Biochemist: Which surface of the target does this nanobody cover?

Structural biologist: A mostly helical patch, rich in methionine and bordered by a strand, on an SCP2 domain-containing protein from Gammaproteobacteria. Every structure and binding outcome here is computed, not measured.

Biochemist: These are the starting sequences.

Target: MENNLDFTKDSILNRLETRVGSIDPIHGSINLIITDFANFHISDETGANHVDCNDKEADCTISVDLDIFKNIINKETTGMVAFMQGQLKVEGDMSYAMKLGELLN

Nanobody: QVKLEESGGGLVQAGGSLRLSCAASGRTSSIAAAGWFRQTPGKERELVAAILVATDLTHYADSVKGRFTISRDNAKSTVYLQMNSLKPEDTAVYYCAAVDGRRNTRYWGPGTQVTVSS

Folding the sequences together gives this model.
């Protein structure tokens, strides 16, 4: 169900949780901040990839507004385009931003 | 800080080619991505092409796919835009941009004019 469904905290969490189970441990952590909407922290600190909804320190912190996030998920733009346009901010190790892109696709 | 300088712009007839260069100097080690924007009077800058430094993954605007190629020479800290099969619609000021992945800062060059005559 990847079409025009409403974007809610729970729907995004479900998508992330499903995707983290389909990939090898990321060996690090990603903090996704959807500004004024929700936070998601992805890590393998317990031995496997998992997601929680807390804003925590990470090897890579990604900040994006909800509207831009929706455009990326709906494939109306890409994370790379958003990054170049200043619509998406990355702090820390950029390699994890690429891994997040894979998780969301 | 990072300084960007474009070169290679000019006047060319439709169907012709130009190669733009963007030389980066300063603290370039944390640059995560670079690319080219263009702007015509009265319009916002549009992203034409971009490249990620770590992987050389590229992106192109639909209007230039198949005609433009972005590349880079890491040893020279230089990004190129090869523009083939140019059209009058490609006439614009072309700006090089670089994004610092650690500071989340976008740097711009001063721009170079490309004019395609019919």
């Amino acid at each position: 169900m990847e079409n025009n469904l409403d974007f809610t905290k729970d729907s995004i969490l479900n998508r992330l949780e499903t995707r983290v189970g389909s990939i090898d441990p990321i060996h690090g952590s990603i903090n996704l901040i959807i500004t004024d909407f929700a936070n998601f922290h992805i890590s393998d600190e317990t031995g496997a990839n998992h997601v929680d909804c807390n804003d925590k320190e990470a090897d890579c912190t990604i900040s994006v507004d909800l509207d831009i996030f929706k455009n990326i998920i709906n494939k109306e733009t890409t994370g790379m385009v958003a990054f170049m346009q200043g619509q998406l901010k990355v702090e820390g190790d950029m390699s994890y931003a690429m891994k997040l892109g894979e998780l969301l696709n | 800080q990072v300084k960007l300088e474009e070169s290679g712009g000019g006047l060319v007839q439709a169907g012709g080619s130009l190669r733009l260069s963007c030389a980066a100097s300063g603290r370039t080690s944390s640059i995560a991505a670079a690319g080219w924007f263009r702007q015509t009077p009265g319009k916002e800058r549009e992203l034409v092409a971009a490249i990620l430094v770590a992987t050389d993954l590229t992106h192109y605007a639909d209007s230039v796919k198949g005609r433009f190629t972005i590349s880079r020479d890491n040893a020279k800290s230089t990004v190129y835009l090869q523009m083939n099969s140019l059209k009058p619609e490609d006439t614009a000021v072309y700006y090089c941009a670089a994004v610092d992945g650690r500071r989340n800062t976008r740097y711009w060059g001063p721009g170079t004019q490309v004019t395609v005559s019919s």

How do they meet?

Structural biologist: Numbering runs sequentially along each chain, without an antibody scheme. The binder's three CDR loops and some framework residues cover the target's Met80, Val81, Phe83, Met84, Gln85, Met94 and Met98, while CDR3 reaches its strand at Lys89 and Val90. Each trial edits the binder and is compared with the baseline, the best design so far.

Biochemist: How does predicted affinity change with Ala34Val in CDR1?

Structural biologist: It holds steady. Either side chain only grazes the target's Met84, so the extra carbons apparently find little to grip. The baseline stays.

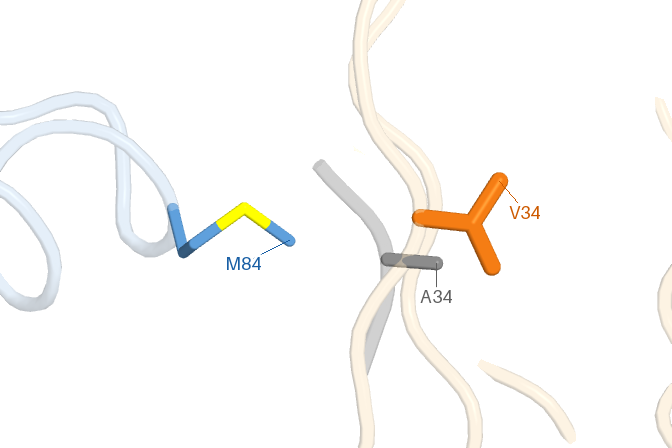
Ala34Val beside Met84, with the old side chain gray, the new one orange and target residues blue. Throughout, dashed lines are the polar contacts of just the one model drawn; a bond that most other predictions lack is treated as absent in the text.

Biochemist: Does Gly35Ser/Leu52Ile make the binder stickier?

Structural biologist: No, it is predicted to be less sticky, and is dropped. In CDR2, Leu52 lies against the target's Met80 and Met98, while Gly35 skims Met84. The variant has no reliable pose, so contacts cannot explain the loss.

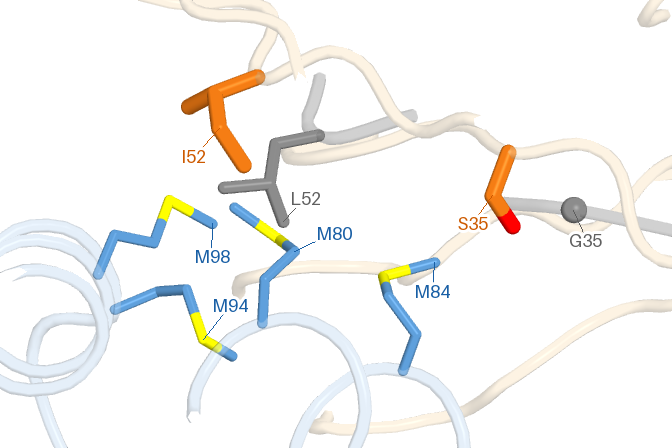
Gly35Ser/Leu52Ile with the target's Met80, Met84, Met94 and Met98.

Biochemist: Is Arg106Phe in CDR3 expected to enhance or reduce affinity?

Structural biologist: Neither is expected, so the baseline stands. Arginine hydrogen-bonds to the target backbone at Met84 and Gln85. Phenylalanine instead rests on Phe83 and Met84 in a shifted pose, perhaps trading polar bonds for comparable nonpolar contact.

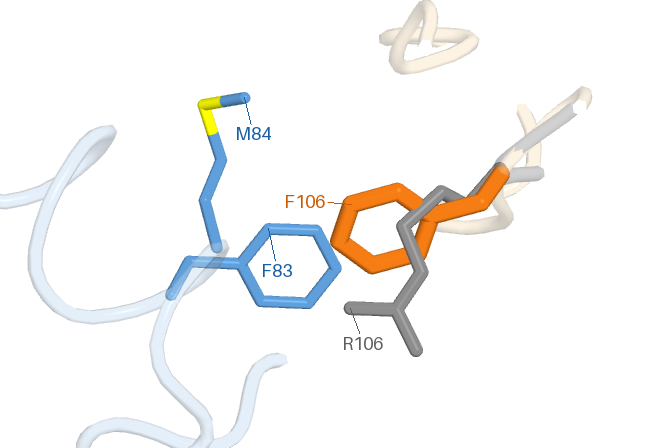
Arg106Phe near the target's Phe83 and Met84, with the old binder laid onto the new pose.

Biochemist: True or false: Gly101Pro in CDR3 would cost some binding.

Structural biologist: False; predicted binding is retained, without a gain. Glycine brushes the target's Val90 and Glu91, and proline only Val90. Neither grips, and the baseline is unchanged.

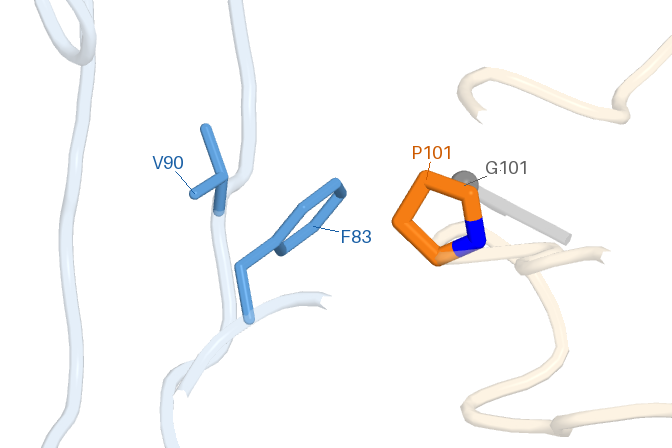
Gly101Pro near the target's Phe83 and Val90, with the old binder superimposed on the new pose.

Biochemist: What happens to predicted affinity with Ala34Gln/Asn104Phe?

Structural biologist: It stays level, so neither edit is kept. Gln34 remains marginal. In CDR3, Asn104 touches the target's Lys89 and bonds to Val90's backbone, whereas phenylalanine lies among Met80, Phe83, Val90, Met94 and Ala97. The pose shifts and the binder's Leu47 leaves Val81 and Met84, possibly cancelling any benefit.

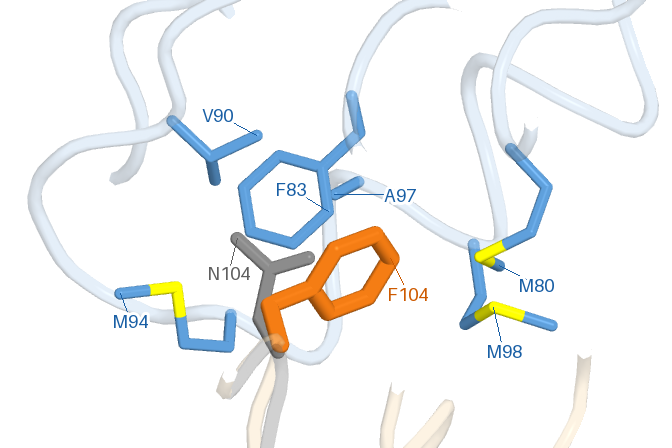
Ala34Gln/Asn104Phe, showing Phe104 among the target's Met80, Phe83, Val90 and Met94, with the old binder laid onto the new pose.

Biochemist: Is the binder stickier with Ala33Gly in CDR1?

Structural biologist: Yes, it is predicted to be stickier, and becomes the baseline. Alanine presses on the target's Phe83. Glycine scarcely reaches that ring, but the binder's Leu52 now meets it. Removing the methyl may let the surfaces settle together better.

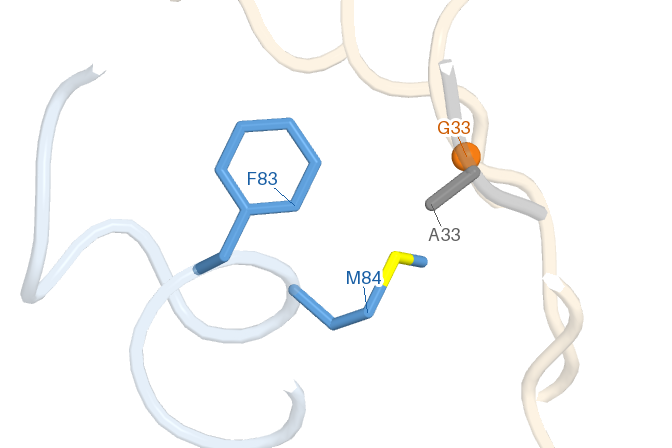
Ala33Gly beside the target's Phe83 and Met84.

Biochemist: Should we expect Ala54Leu/Gly101Thr to enhance or reduce affinity?

Structural biologist: It is expected to be enhancing, and both edits carry forward. In CDR2, Leu54 reaches the target's Ser95, where alanine has no lasting contact. Thr101 nestles against Phe83 and Val90 and hydrogen-bonds to Gly92, including backbone to backbone. Threonine's methyl and hydroxyl seem suited to this partly polar edge, though the credit cannot be divided.

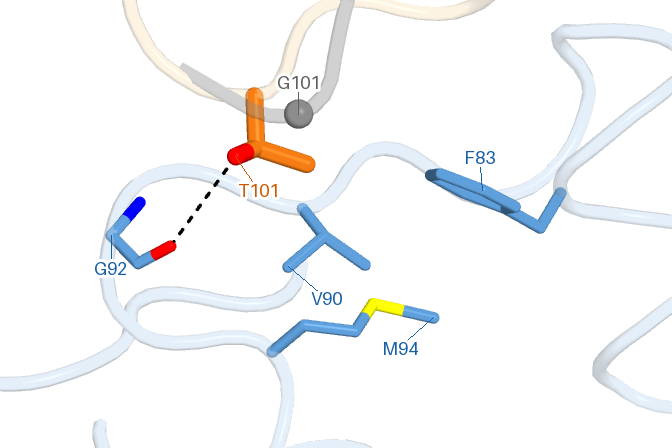
Ala54Leu/Gly101Thr, showing Thr101 with the target's Phe83, Val90, Gly92 and Met94.

Biochemist: True or false: Leu52Tyr/Val99Gly would sacrifice binding.

Structural biologist: True; much predicted binding is lost, and the pair is discarded. Leu52 now contacts the target's Met80, Phe83, Met94 and Met98, while Val99 in CDR3 covers Phe83 and Met84. Disturbing both may undo the hydrophobic center, but no dependable pose emerges to show it.

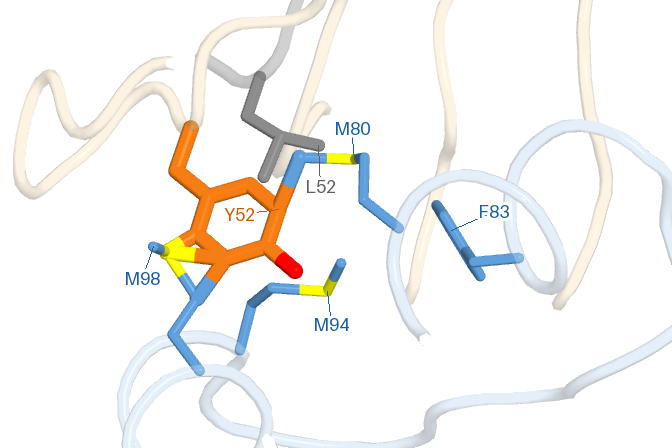
Leu52Tyr/Val99Gly, showing position 52 with the target's Met80, Phe83, Met94 and Met98.

Biochemist: Where does predicted affinity go with Leu54Phe/Arg106Leu?

Structural biologist: It falls, so the baseline stays. Phe54 loses the target's Ser95, and Leu106 touches Met84 but cannot form arginine's hydrogen bonds. The pose moves, taking the binder's Ala32 and Leu52 off Phe83. Either edit could be responsible.

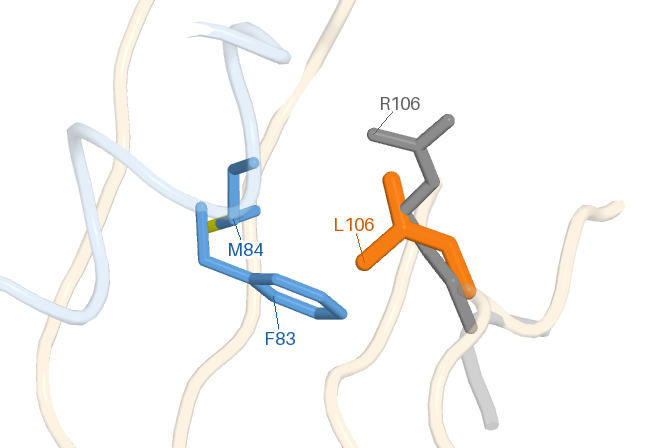
Leu54Phe/Arg106Leu, showing Leu106 near the target's Phe83 and Met84, with the old binder laid onto the new pose.

Biochemist: Does Ala50Ile/Leu52Phe make it stickier?

Structural biologist: No, the prediction is far less sticky, and neither edit stays. Ala50 already sits against the target's Met84, and Leu52 against Phe83 and nearby methionines. Enlarging both could overcrowd the patch, though without a trustworthy pose that is conjecture.

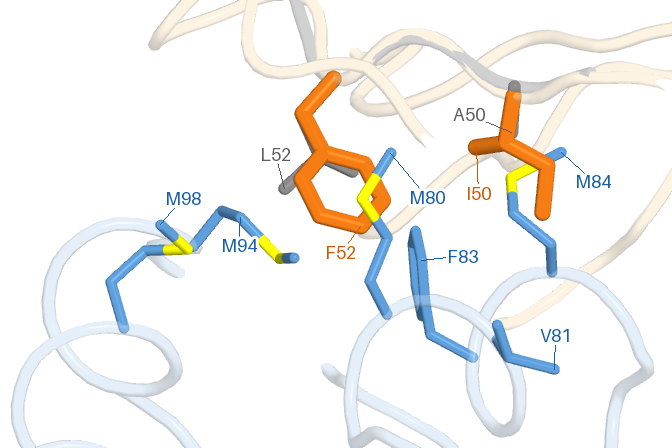
Ala50Ile/Leu52Phe laid onto the earlier design's pose, near the target's Met80, Phe83, Met84 and Met94.

Biochemist: Is Gly33Ala/Leu54Ile expected to be enhancing or reducing?

Structural biologist: Reducing is the expectation, so Gly33 and Leu54 remain. Alanine again presses on the target's Phe83, isoleucine loses Ser95, and the binder's Thr101 loses its backbone-to-backbone bond with Gly92. That fits the earlier preference for glycine, though isoleucine may contribute.

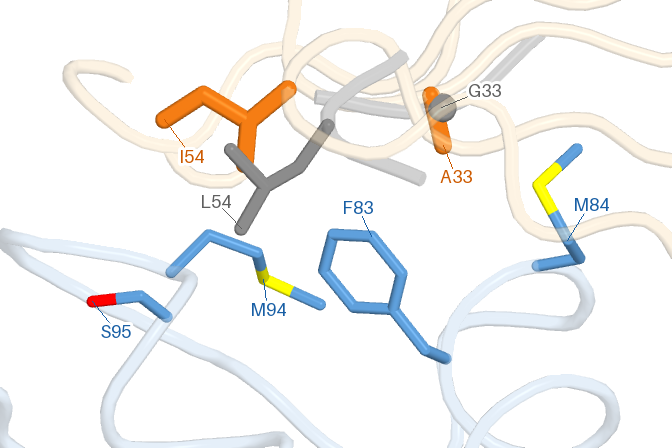
Gly33Ala/Leu54Ile with the target's Phe83, Met84, Met94 and Ser95.

Biochemist: True or false: Ile51Tyr/Arg106Asn would cost binding.

Structural biologist: True, with a large predicted loss, so it is rejected. Tyr51 gives up isoleucine's faint contact with the target's Met80. The shorter Asn106 bonds to Met84's backbone but loses Gln85. In the shifted pose, the binder's Ala32 leaves Phe83 and Met94, and Ala50 leaves Met84, suggesting a poorer central fit.

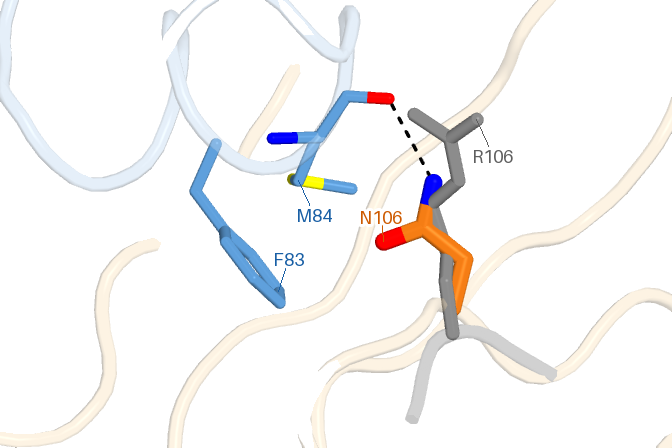
Ile51Tyr/Arg106Asn, showing Asn106 near the target's Phe83 and Met84, with the old binder laid onto the new pose.

Biochemist: How does predicted affinity respond to Thr55Asn/Asn104Val?

Structural biologist: It rises, making this pair part of the baseline. Position 55 only grazes the target's Met98 either way. Val104 keeps asparagine's contact with Lys89 and adds Glu91, plausibly lying along the nonpolar stems of those charged side chains. The trial does not isolate either edit.

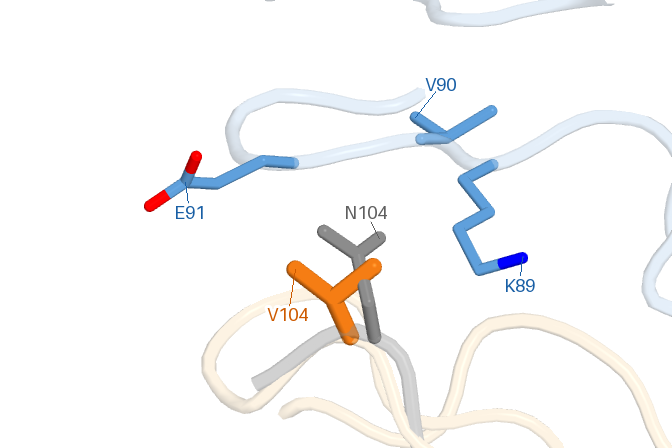
Thr55Asn/Asn104Val, showing Val104 with the target's Lys89, Val90 and Glu91.

Biochemist: Is Leu52Trp/Thr101Tyr any stickier?

Structural biologist: No, it is predicted to be much less sticky, and is set aside. Trp52 keeps leucine's target partners, Met80, Phe83 and Met94. Tyr101 lies on Gly92 and Met94, but lacks threonine's hydrogen bonds and its contacts with Phe83 and Val90. Either ring may be too bulky.

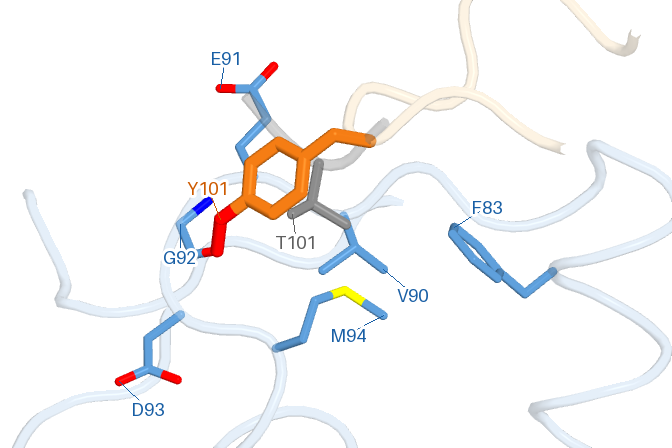
Leu52Trp/Thr101Tyr, showing Tyr101 near the target's Phe83, Val90, Gly92 and Met94.

Biochemist: Would Val99Phe be expected to enhance or reduce affinity?

Structural biologist: It is expected to reduce it sharply, so valine stays. The ring keeps the target's Phe83 and Met84 and adds Gly86. However, the binder's Leu47 loses Val81 and Met84, and Thr101 loses its backbone-to-backbone bond with Gly92. The added bulk probably props the interface open.

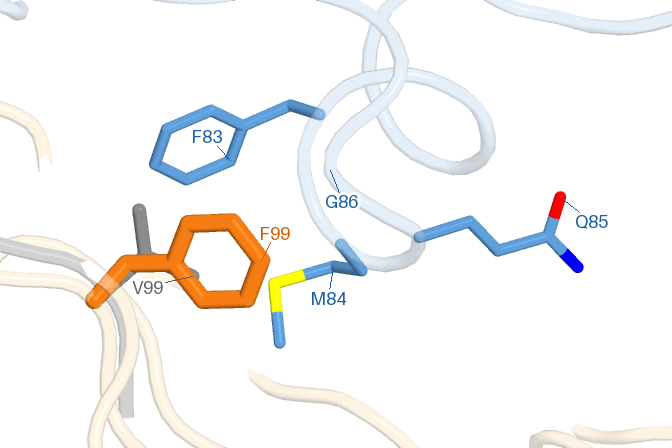
Val99Phe with the target's Phe83, Met84, Gln85 and Gly86.

Biochemist: True or false: Gly35Asp/Val99Arg would give up binding.

Structural biologist: True; predicted binding drops steeply, and the baseline holds. Gly35 borders the target's Met84, and Val99 covers both Met84 and Phe83. Burying charges there is likely costly, but the variant yields no credible pose to check.

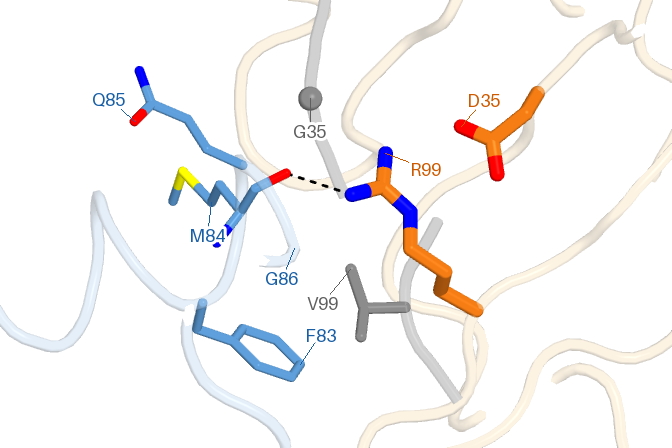
Gly35Asp/Val99Arg with the target's Phe83, Met84, Gln85 and Gly86.

Biochemist: What does Asn55Phe/Arg102Gly do to predicted affinity?

Structural biologist: It falls steeply, and the pair is dropped. Phe55 spreads over the target's Met94, Ser95 and Met98, and Gly102 bonds to Val90's backbone, whereas both old residues hardly touch the target. Yet the binder's Leu54 loses Ser95, and Thr101 loses Phe83 and its backbone-to-backbone bond with Gly92. The new contacts seem to displace better ones.

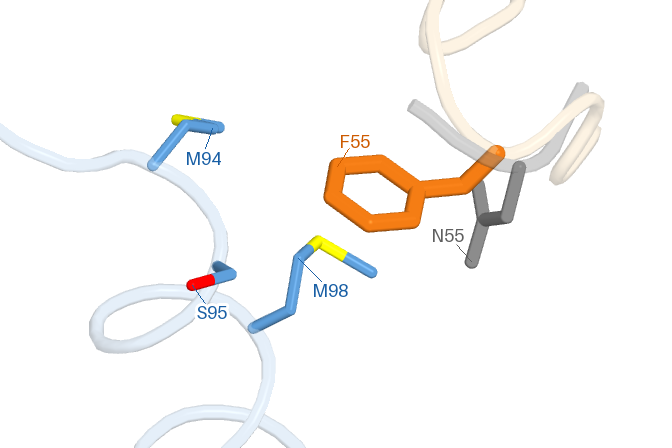
Asn55Phe/Arg102Gly, showing Phe55 with the target's Met94, Ser95 and Met98.

Biochemist: Which design comes out best overall?

Structural biologist: The one carrying Ala33Gly/Ala54Leu/Thr55Asn/Gly101Thr/Asn104Val, with a confidently modelled interface and far better predicted binding than the start.

Its sequence is: QVKLEESGGGLVQAGGSLRLSCAASGRTSSIAGAGWFRQTPGKERELVAAILVLNDLTHYADSVKGRFTISRDNAKSTVYLQMNSLKPEDTAVYYCAAVDTRRVTRYWGPGTQVTVSS

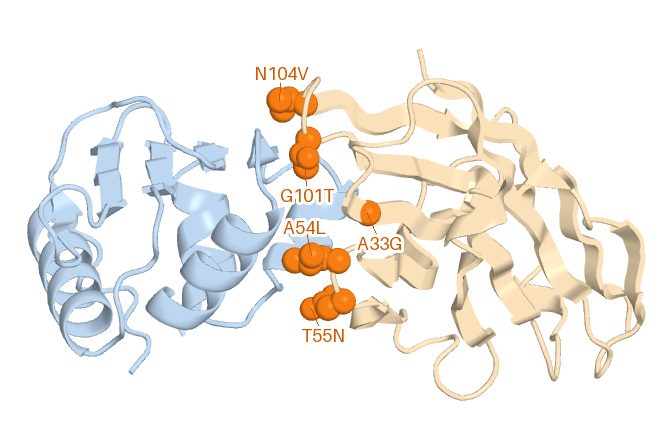
The final complex, with the target pale blue, the binder pale orange and side chains that differ from the start as orange spheres.

Biochemist: So what does this target want from a binder?

Structural biologist: The predictions favor modest nonpolar side chains over the target's Met80, Val81, Phe83, Met84 and Met94, supplied by the binder's Ala32, Leu47, Ala50, Leu52 and Val99, with Gly33 leaving room beside Phe83. At the rim, they favor the binder's Leu54 against Ser95 and Met98, Thr101 bonding to Gly92, and Val104 along Lys89 and Glu91, although these arrive in paired edits. Its Arg106 bonds to the backbone of Met84 and Gln85, though phenylalanine fares similarly in the starting design.

They disfavor bulk at binder position 99 most clearly. Paired edits also caution against rings at 52, charges at 35 and 99, and new contacts that come at the expense of Thr101's hold on the target.